# Supplementary Note: Sequence Variation in a Minibinder to the ScpB Subunit of an Archaeal SMC-Scp Complex

The target is the SMC-Scp complex subunit ScpB from *Candidatus* Woesearchaeota archaeon; the sequence shown may be one domain of it.

Target sequence: MKELKSKIEAVLFCIPEGVDTKKLARVCGIGSAGHVKTALQEMRKEFEESERGVRLMEKEGIWKFAIPDLHVPLVKEAAKPEIEKAILETLAFIAYKKSAKQSEVVKVRSNKAYNHIKHLEDHGFITAKQKGKTRLLSPTKKFYEYFNLREDEDIKVED

Starting design, the first parent sequence: PRPGETREEREERIARELLEELDREAEEIFREGRVDEEAERELRRAARRLQRKARALGFQRAVDAVGARMVAQIGQIRWYQRFQ

All structures here are computed models, and whether a replacement raises, lowers or preserves binding is likewise a computational judgement, not a measurement.

## Helix 2 and the start of helix 3

Relative to the parent sequence, the mutant with E to R at position 37 and R to L at position 48 is predicted not to alter the association with the target. The parent sequence is retained. Both sites lie on binder helix 2. Neither E37 nor R37 has a steady target contact. R48 rests on the target's V157, whereas L48 rests on the neighboring E158. Position 48 probably tolerates the loss of charge because the arginine's modelled contact there is nonpolar.

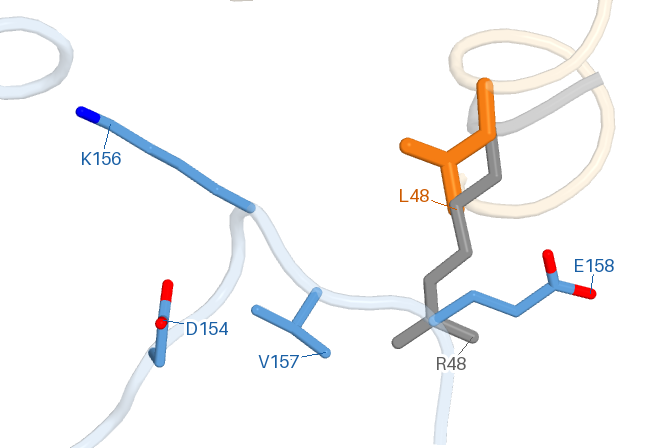
Close-up of R to L at position 48, with the old side chain in gray, the new one in orange and the target's D154, K156, V157 and E158 in blue. In every panel, a dashed line is a polar contact in that particular model; the text goes by what most predictions agree on, which may be fewer bonds.

When R to S at position 44 and A to M at position 68 are introduced into the parent sequence, predicted binding to the target declines sharply, and neither is kept. In the parent, helix 2 residue R44 forms a salt bridge with the target's E153 and hydrogen-bonds to the backbone of D154, while helix 3 residue A68 sits against F93. The mutant has no reliably modelled placement, so its contacts cannot be read. Serine is too short and uncharged to replace the arginine's salt bridge, which may account for part of the loss; the share due to M68 is unknown.

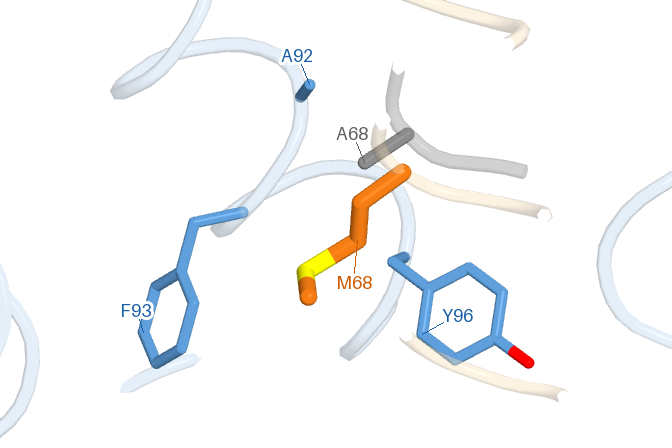
Close-up of A to M at position 68, with the target's A92, F93 and Y96.

Under G to E at position 67 and M to F at position 70, both on helix 3, the predicted affinity of this binder moves far downward. The parent sequence remains in place. G67 and M70 make only marginal contact with the target's Y96 and I155. E67 reaches Y96, K156 and V157 and hydrogen-bonds to the backbone of V157, and F70 covers K156 and V157. Elsewhere, however, binder residue Q51 loses its hydrogen bond to Y96, and D64 loses its salt bridge with K97. The added bulk may displace these neighboring polar contacts.

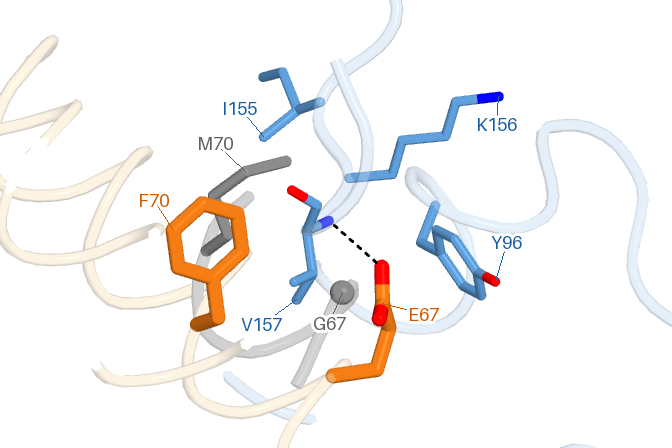
Close-up of G to E at position 67 and M to F at position 70, with the target's Y96, I155, K156 and V157.

## The loop before helix 2 and the middle of helix 3

The mutant carrying G to R at position 33 and R to I at position 48 likely remains steady in its predicted engagement with the target, and the parent sequence is unchanged. Position 33, in the loop before helix 2, grazes the target's V72 with either residue. I48 keeps the contact with V157 that R48 makes. A nonpolar side chain plausibly serves as well as arginine against this valine.

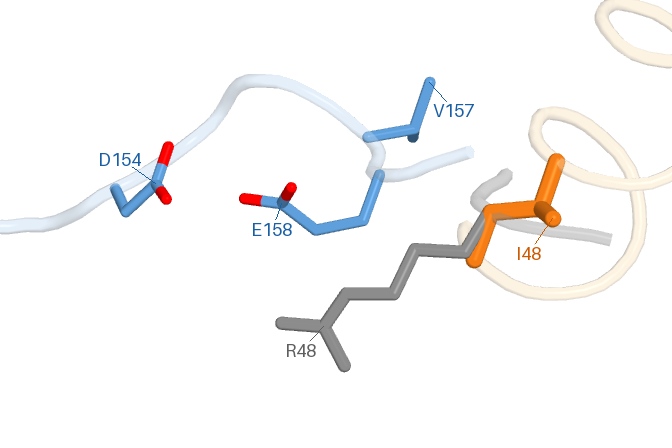
Close-up of R to I at position 48, with the target's D154, V157 and E158.

Relative to the parent sequence, F to M at position 30 and G to P at position 75 are predicted to weaken the association with the target, and they are set aside. F30, on helix 1, only brushes the target's K76, and M30 has no steady contact. On helix 3, P75 gains a firmer contact with F147 than G75 has, but binder residue Q76 leaves L88, and R78 loses both L149 and its salt bridge with E153. Proline disfavors the interior of a helix, which may explain the disturbance to its neighbors.

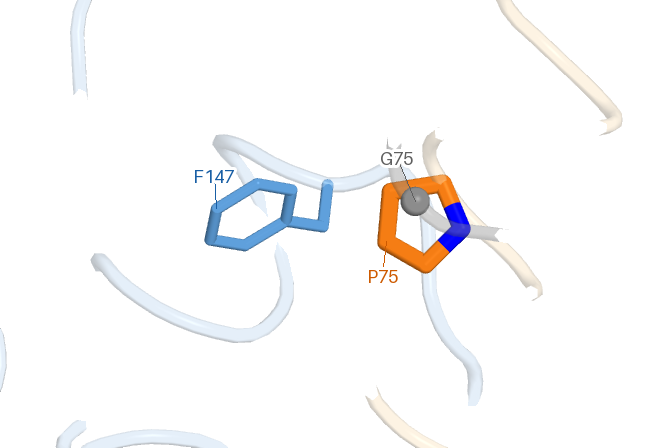
Close-up of G to P at position 75, with the target's F147.

When A to V at position 72 and I to K at position 77 are introduced into the parent sequence, predicted binding to the target holds steady; the parent is not replaced. Both sites are on helix 3. V72 keeps A72's contact with the target's L88 and adds E89. K77, where I77 had no steady contact, comes near K76, a like charge. R78 loses its salt bridge with E153 while R44 gains one with D154, an exchange that may leave the balance little changed.

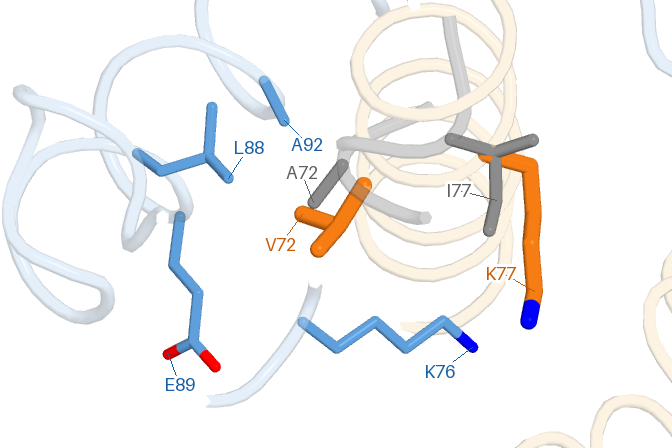
Close-up of A to V at position 72 and I to K at position 77, with the target's K76, L88, E89 and A92.

## The loop before helix 2 and the end of helix 3

Under E to K at position 32 and R to N at position 82, the predicted affinity of this binder moves downward, and neither replacement is carried on. In the loop, E32 only grazes the target's P73, and K32 has no steady contact. Near the end of helix 3, the side chain of R82 hydrogen-bonds to the backbone of Y146; with N82 that bond is gone, and the binder's own backbone bonds to K64 instead. The shorter asparagine probably cannot match the arginine's reach.

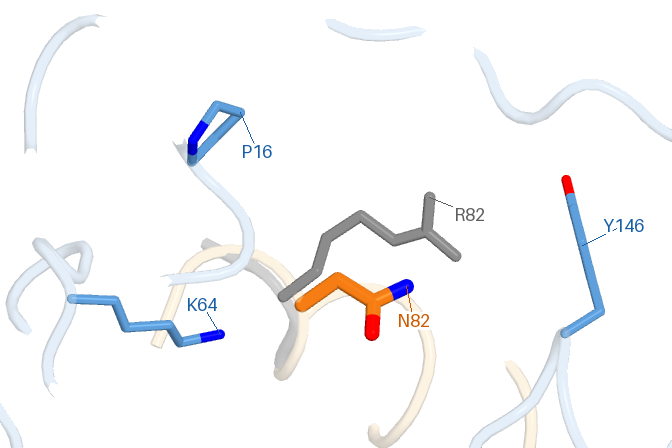
Close-up of R to N at position 82, with the target's P16, K64 and Y146.

The mutant with G to D at position 33 and R to E at position 78 likely fades in its predicted engagement with the target. The parent sequence stands. D33 gains a salt bridge with the target's K76 and contact with V72. On helix 3, R78 pairs with E153, lies against L149 and hydrogen-bonds to the backbone of N148; E78 merely touches F147. An acidic side chain cannot form a salt bridge with E153, a likely cost that the gain at position 33 does not offset.

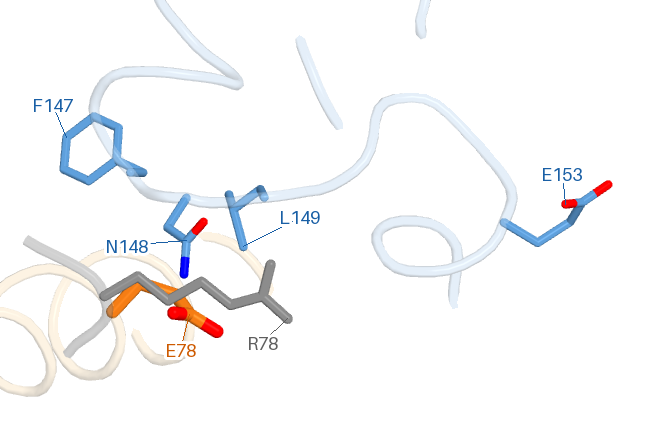
Close-up of R to E at position 78, with the target's F147, N148, L149 and E153.

Relative to the parent sequence, G to L at position 67 and R to Y at position 78 are predicted to weaken the association with the target greatly, and both are dropped. No dependable pose is available, so the new contacts of L67 and Y78 remain unknown. Tyrosine lacks the positive charge with which R78 pairs with E153, a plausible contributor, but the separate effect of L67 beside Y96 cannot be judged.

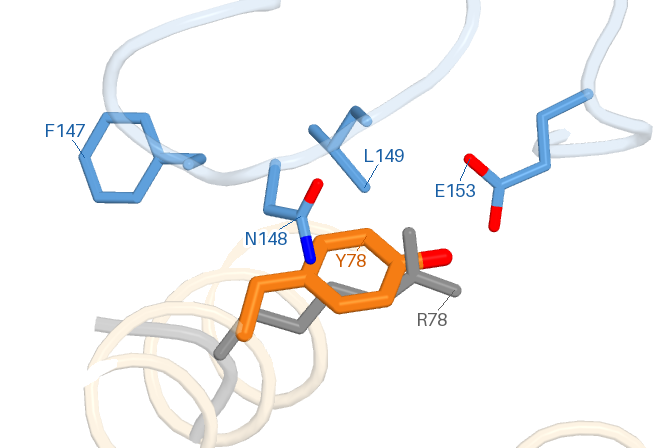
Close-up of R to Y at position 78, laid onto the earlier design's pose, with the target's F147, N148, L149 and E153.

## The central face of helix 3 and its surroundings

When G to L at position 75 and W to F at position 79 are introduced into the parent sequence, predicted binding to the target improves. This mutant becomes the new parent sequence. G75 barely meets the target's F147, whereas L75 covers L88, A92, F143 and F147. F79 keeps W79's contacts with P81 and Y146 and adds K80 and F147. The larger nonpolar contact is a likely source of the gain, though the two replacements are not separated.

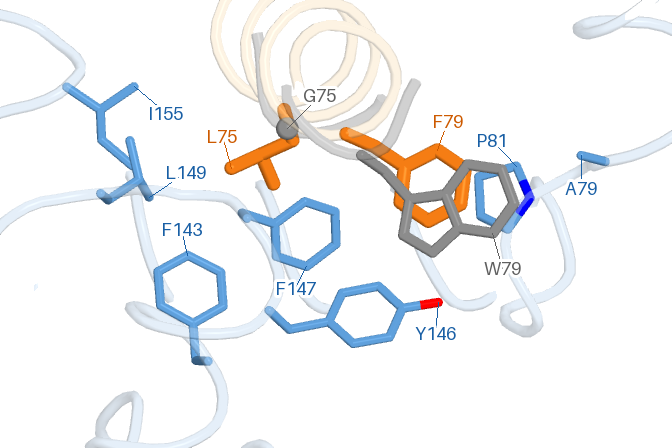
Close-up of G to L at position 75 and W to F at position 79, with the target's A79, P81, F143, Y146, F147, L149 and I155.

Under R to Q at position 69 and F to Y at position 83, the predicted affinity of this binder does not move, and the parent sequence is kept. In this parent, R69 only grazes the target's E89, and Q69 does the same. Y83 preserves F83's backbone pairing with I67 and its contacts with I67 and V75, adding A79. Tyrosine retains the aromatic ring, which probably explains why it is tolerated.

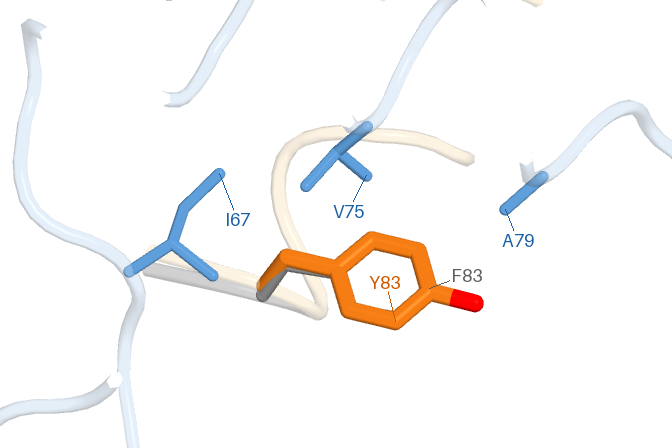
Close-up of F to Y at position 83, with the target's I67, V75 and A79.

The mutant with P to E at position 3 and A to M at position 47 likely intensifies its predicted engagement with the target, and it becomes the parent sequence. Position 3, in a terminal loop, has no steady target contact before or after. On helix 2, A47 has none either, and M47 only skims K156. Binder residue R41 gains contact with E158, but R78 loses its hydrogen bond to the backbone of N148. These contacts do not clearly explain the improvement.

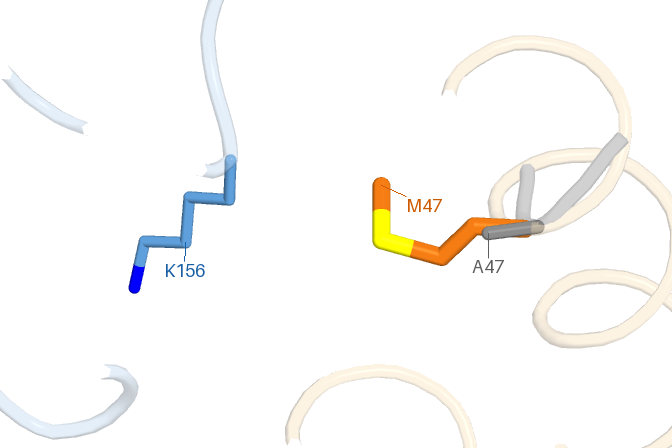
Close-up of A to M at position 47, with the target's K156.

## Helix 3 contacts and their helix 2 neighbors

Relative to the parent sequence, R to F at position 78 and Y to M at position 80 are predicted to weaken the association with the target; the parent is retained. F78 still touches the target's L149 and adds D154, but the salt bridge with E153 disappears. M80 keeps V75 and K76 yet loses A79 and the hydrogen bond from Y80 to the backbone of K76. Both replacements remove polar groups that the nonpolar side chains cannot replace, a probable reason for the decline.

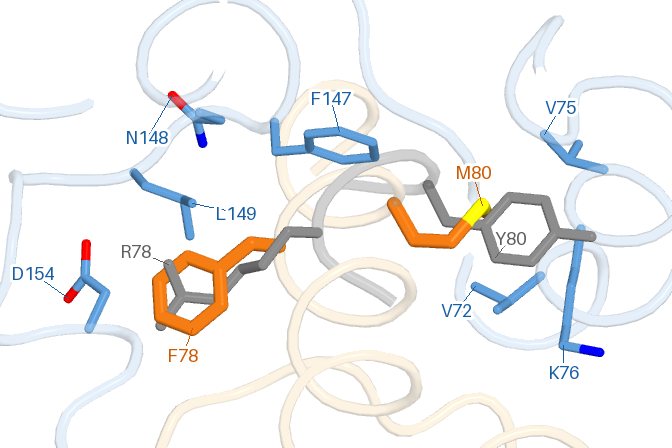
Close-up of R to F at position 78 and Y to M at position 80, with the target's V72, V75, K76, F147, N148, L149 and D154.

When M to F at position 47 and F to E at position 83 are introduced into the parent sequence, predicted binding to the target declines, and neither is adopted. F47 loses M47's slight contact with K156. E83 has no steady contact, whereas F83 pairs backbone to backbone with the target's I67 and covers I67 and A79. A charged side chain is poorly suited to this nonpolar patch, which may underlie much of the loss.

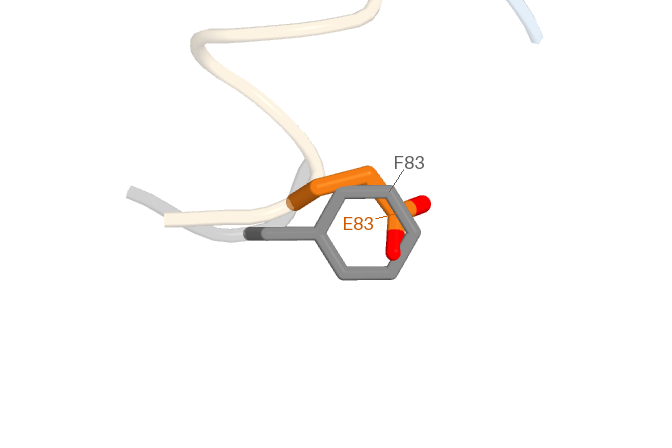
Close-up of F to E at position 83, with the old binder laid onto the new pose and no target residue near enough to be drawn.

Under R to W at position 44 and R to Y at position 82, the predicted affinity of this binder moves downward. The parent sequence remains. R44 hydrogen-bonds to the backbone of the target's I155 and lies against E158; W44 only grazes D154, K156 and V157. At position 82, contact shifts from N148 to P16. Tryptophan lacks arginine's positive charge, a likely disadvantage beside the acidic D154 and E158.

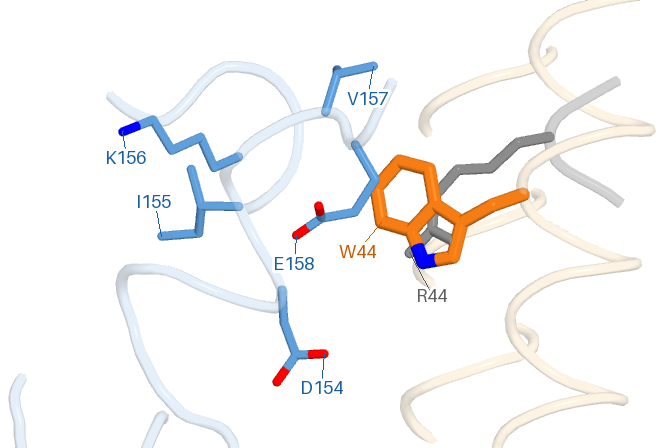
Close-up of R to W at position 44, with the target's D154, I155, K156, V157 and E158.

The mutant with R to E at position 69 and L to I at position 75 likely fades in its predicted engagement with the target, and the parent sequence is unchanged. R69 forms a salt bridge with the target's E89, while E69 has no steady contact. I75 keeps F143 and F147 but exchanges A92 for L88. Losing the opposite-charge pair with E89 is the plainer candidate cause, although the effect of I75 is not isolated.

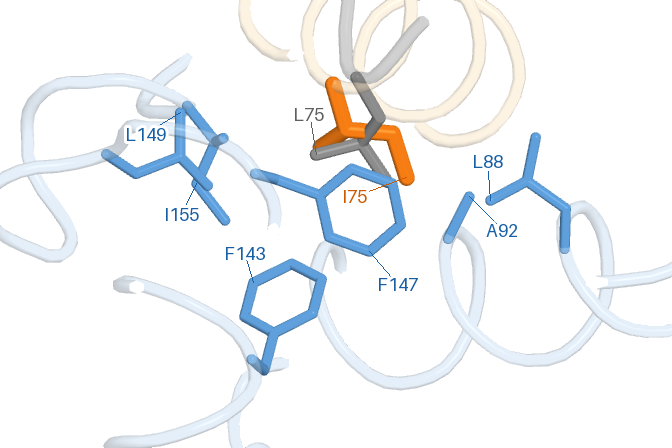
Close-up of L to I at position 75, with the target's L88, A92, F143, F147, L149 and I155.

## The final complex

The best design overall is the parent sequence carrying P3E, A47M, G75L and W79F. It is predicted to bind far better than the starting design.

Final sequence: PREGETREEREERIARELLEELDREAEEIFREGRVDEEAERELRRAMRRLQRKARALGFQRAVDAVGARMVAQILQIRFYQRFQ

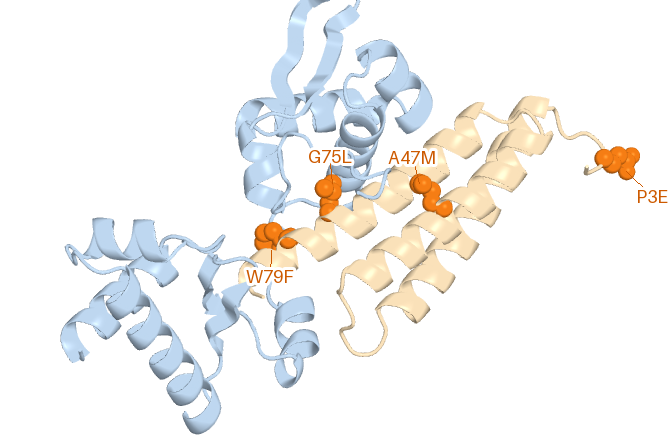
The whole final complex, with the target in pale blue, the binder in pale orange and the side chains that differ from the start as orange spheres.

## What this target wants from a binder

The predictions favor a helix 3 with a nonpolar center and polar contacts around it. Position 75 favors leucine, facing the target's A92, F143 and F147; proline there accompanies a decline, and isoleucine does too, though alongside the charge reversal at position 69. Position 79 suits phenylalanine, against K80, P81, Y146 and F147. Position 83 calls for an aromatic residue near I67 and A79: tyrosine is tolerated, while glutamate appears in a weaker mutant.

Arginine is favored at position 78, near E153, and at position 44, near the acidic stretch around D154 and E158. Every replacement tried at either site falls in a weaker mutant, always with a second change. Arginine also looks preferable at position 82, with the same reservation. At position 69, glutamine is tolerated, but glutamate facing E89 is best avoided. Y80 is worth keeping for its bond to the backbone of K76.

Position 48 is permissive, accepting arginine, leucine or isoleucine. Position 67 seems best left as glycine, since both mutants with larger residues there are much weaker, though each carries another replacement. The benefit seen with E3 and M47 is worth retaining, but its cause remains unresolved.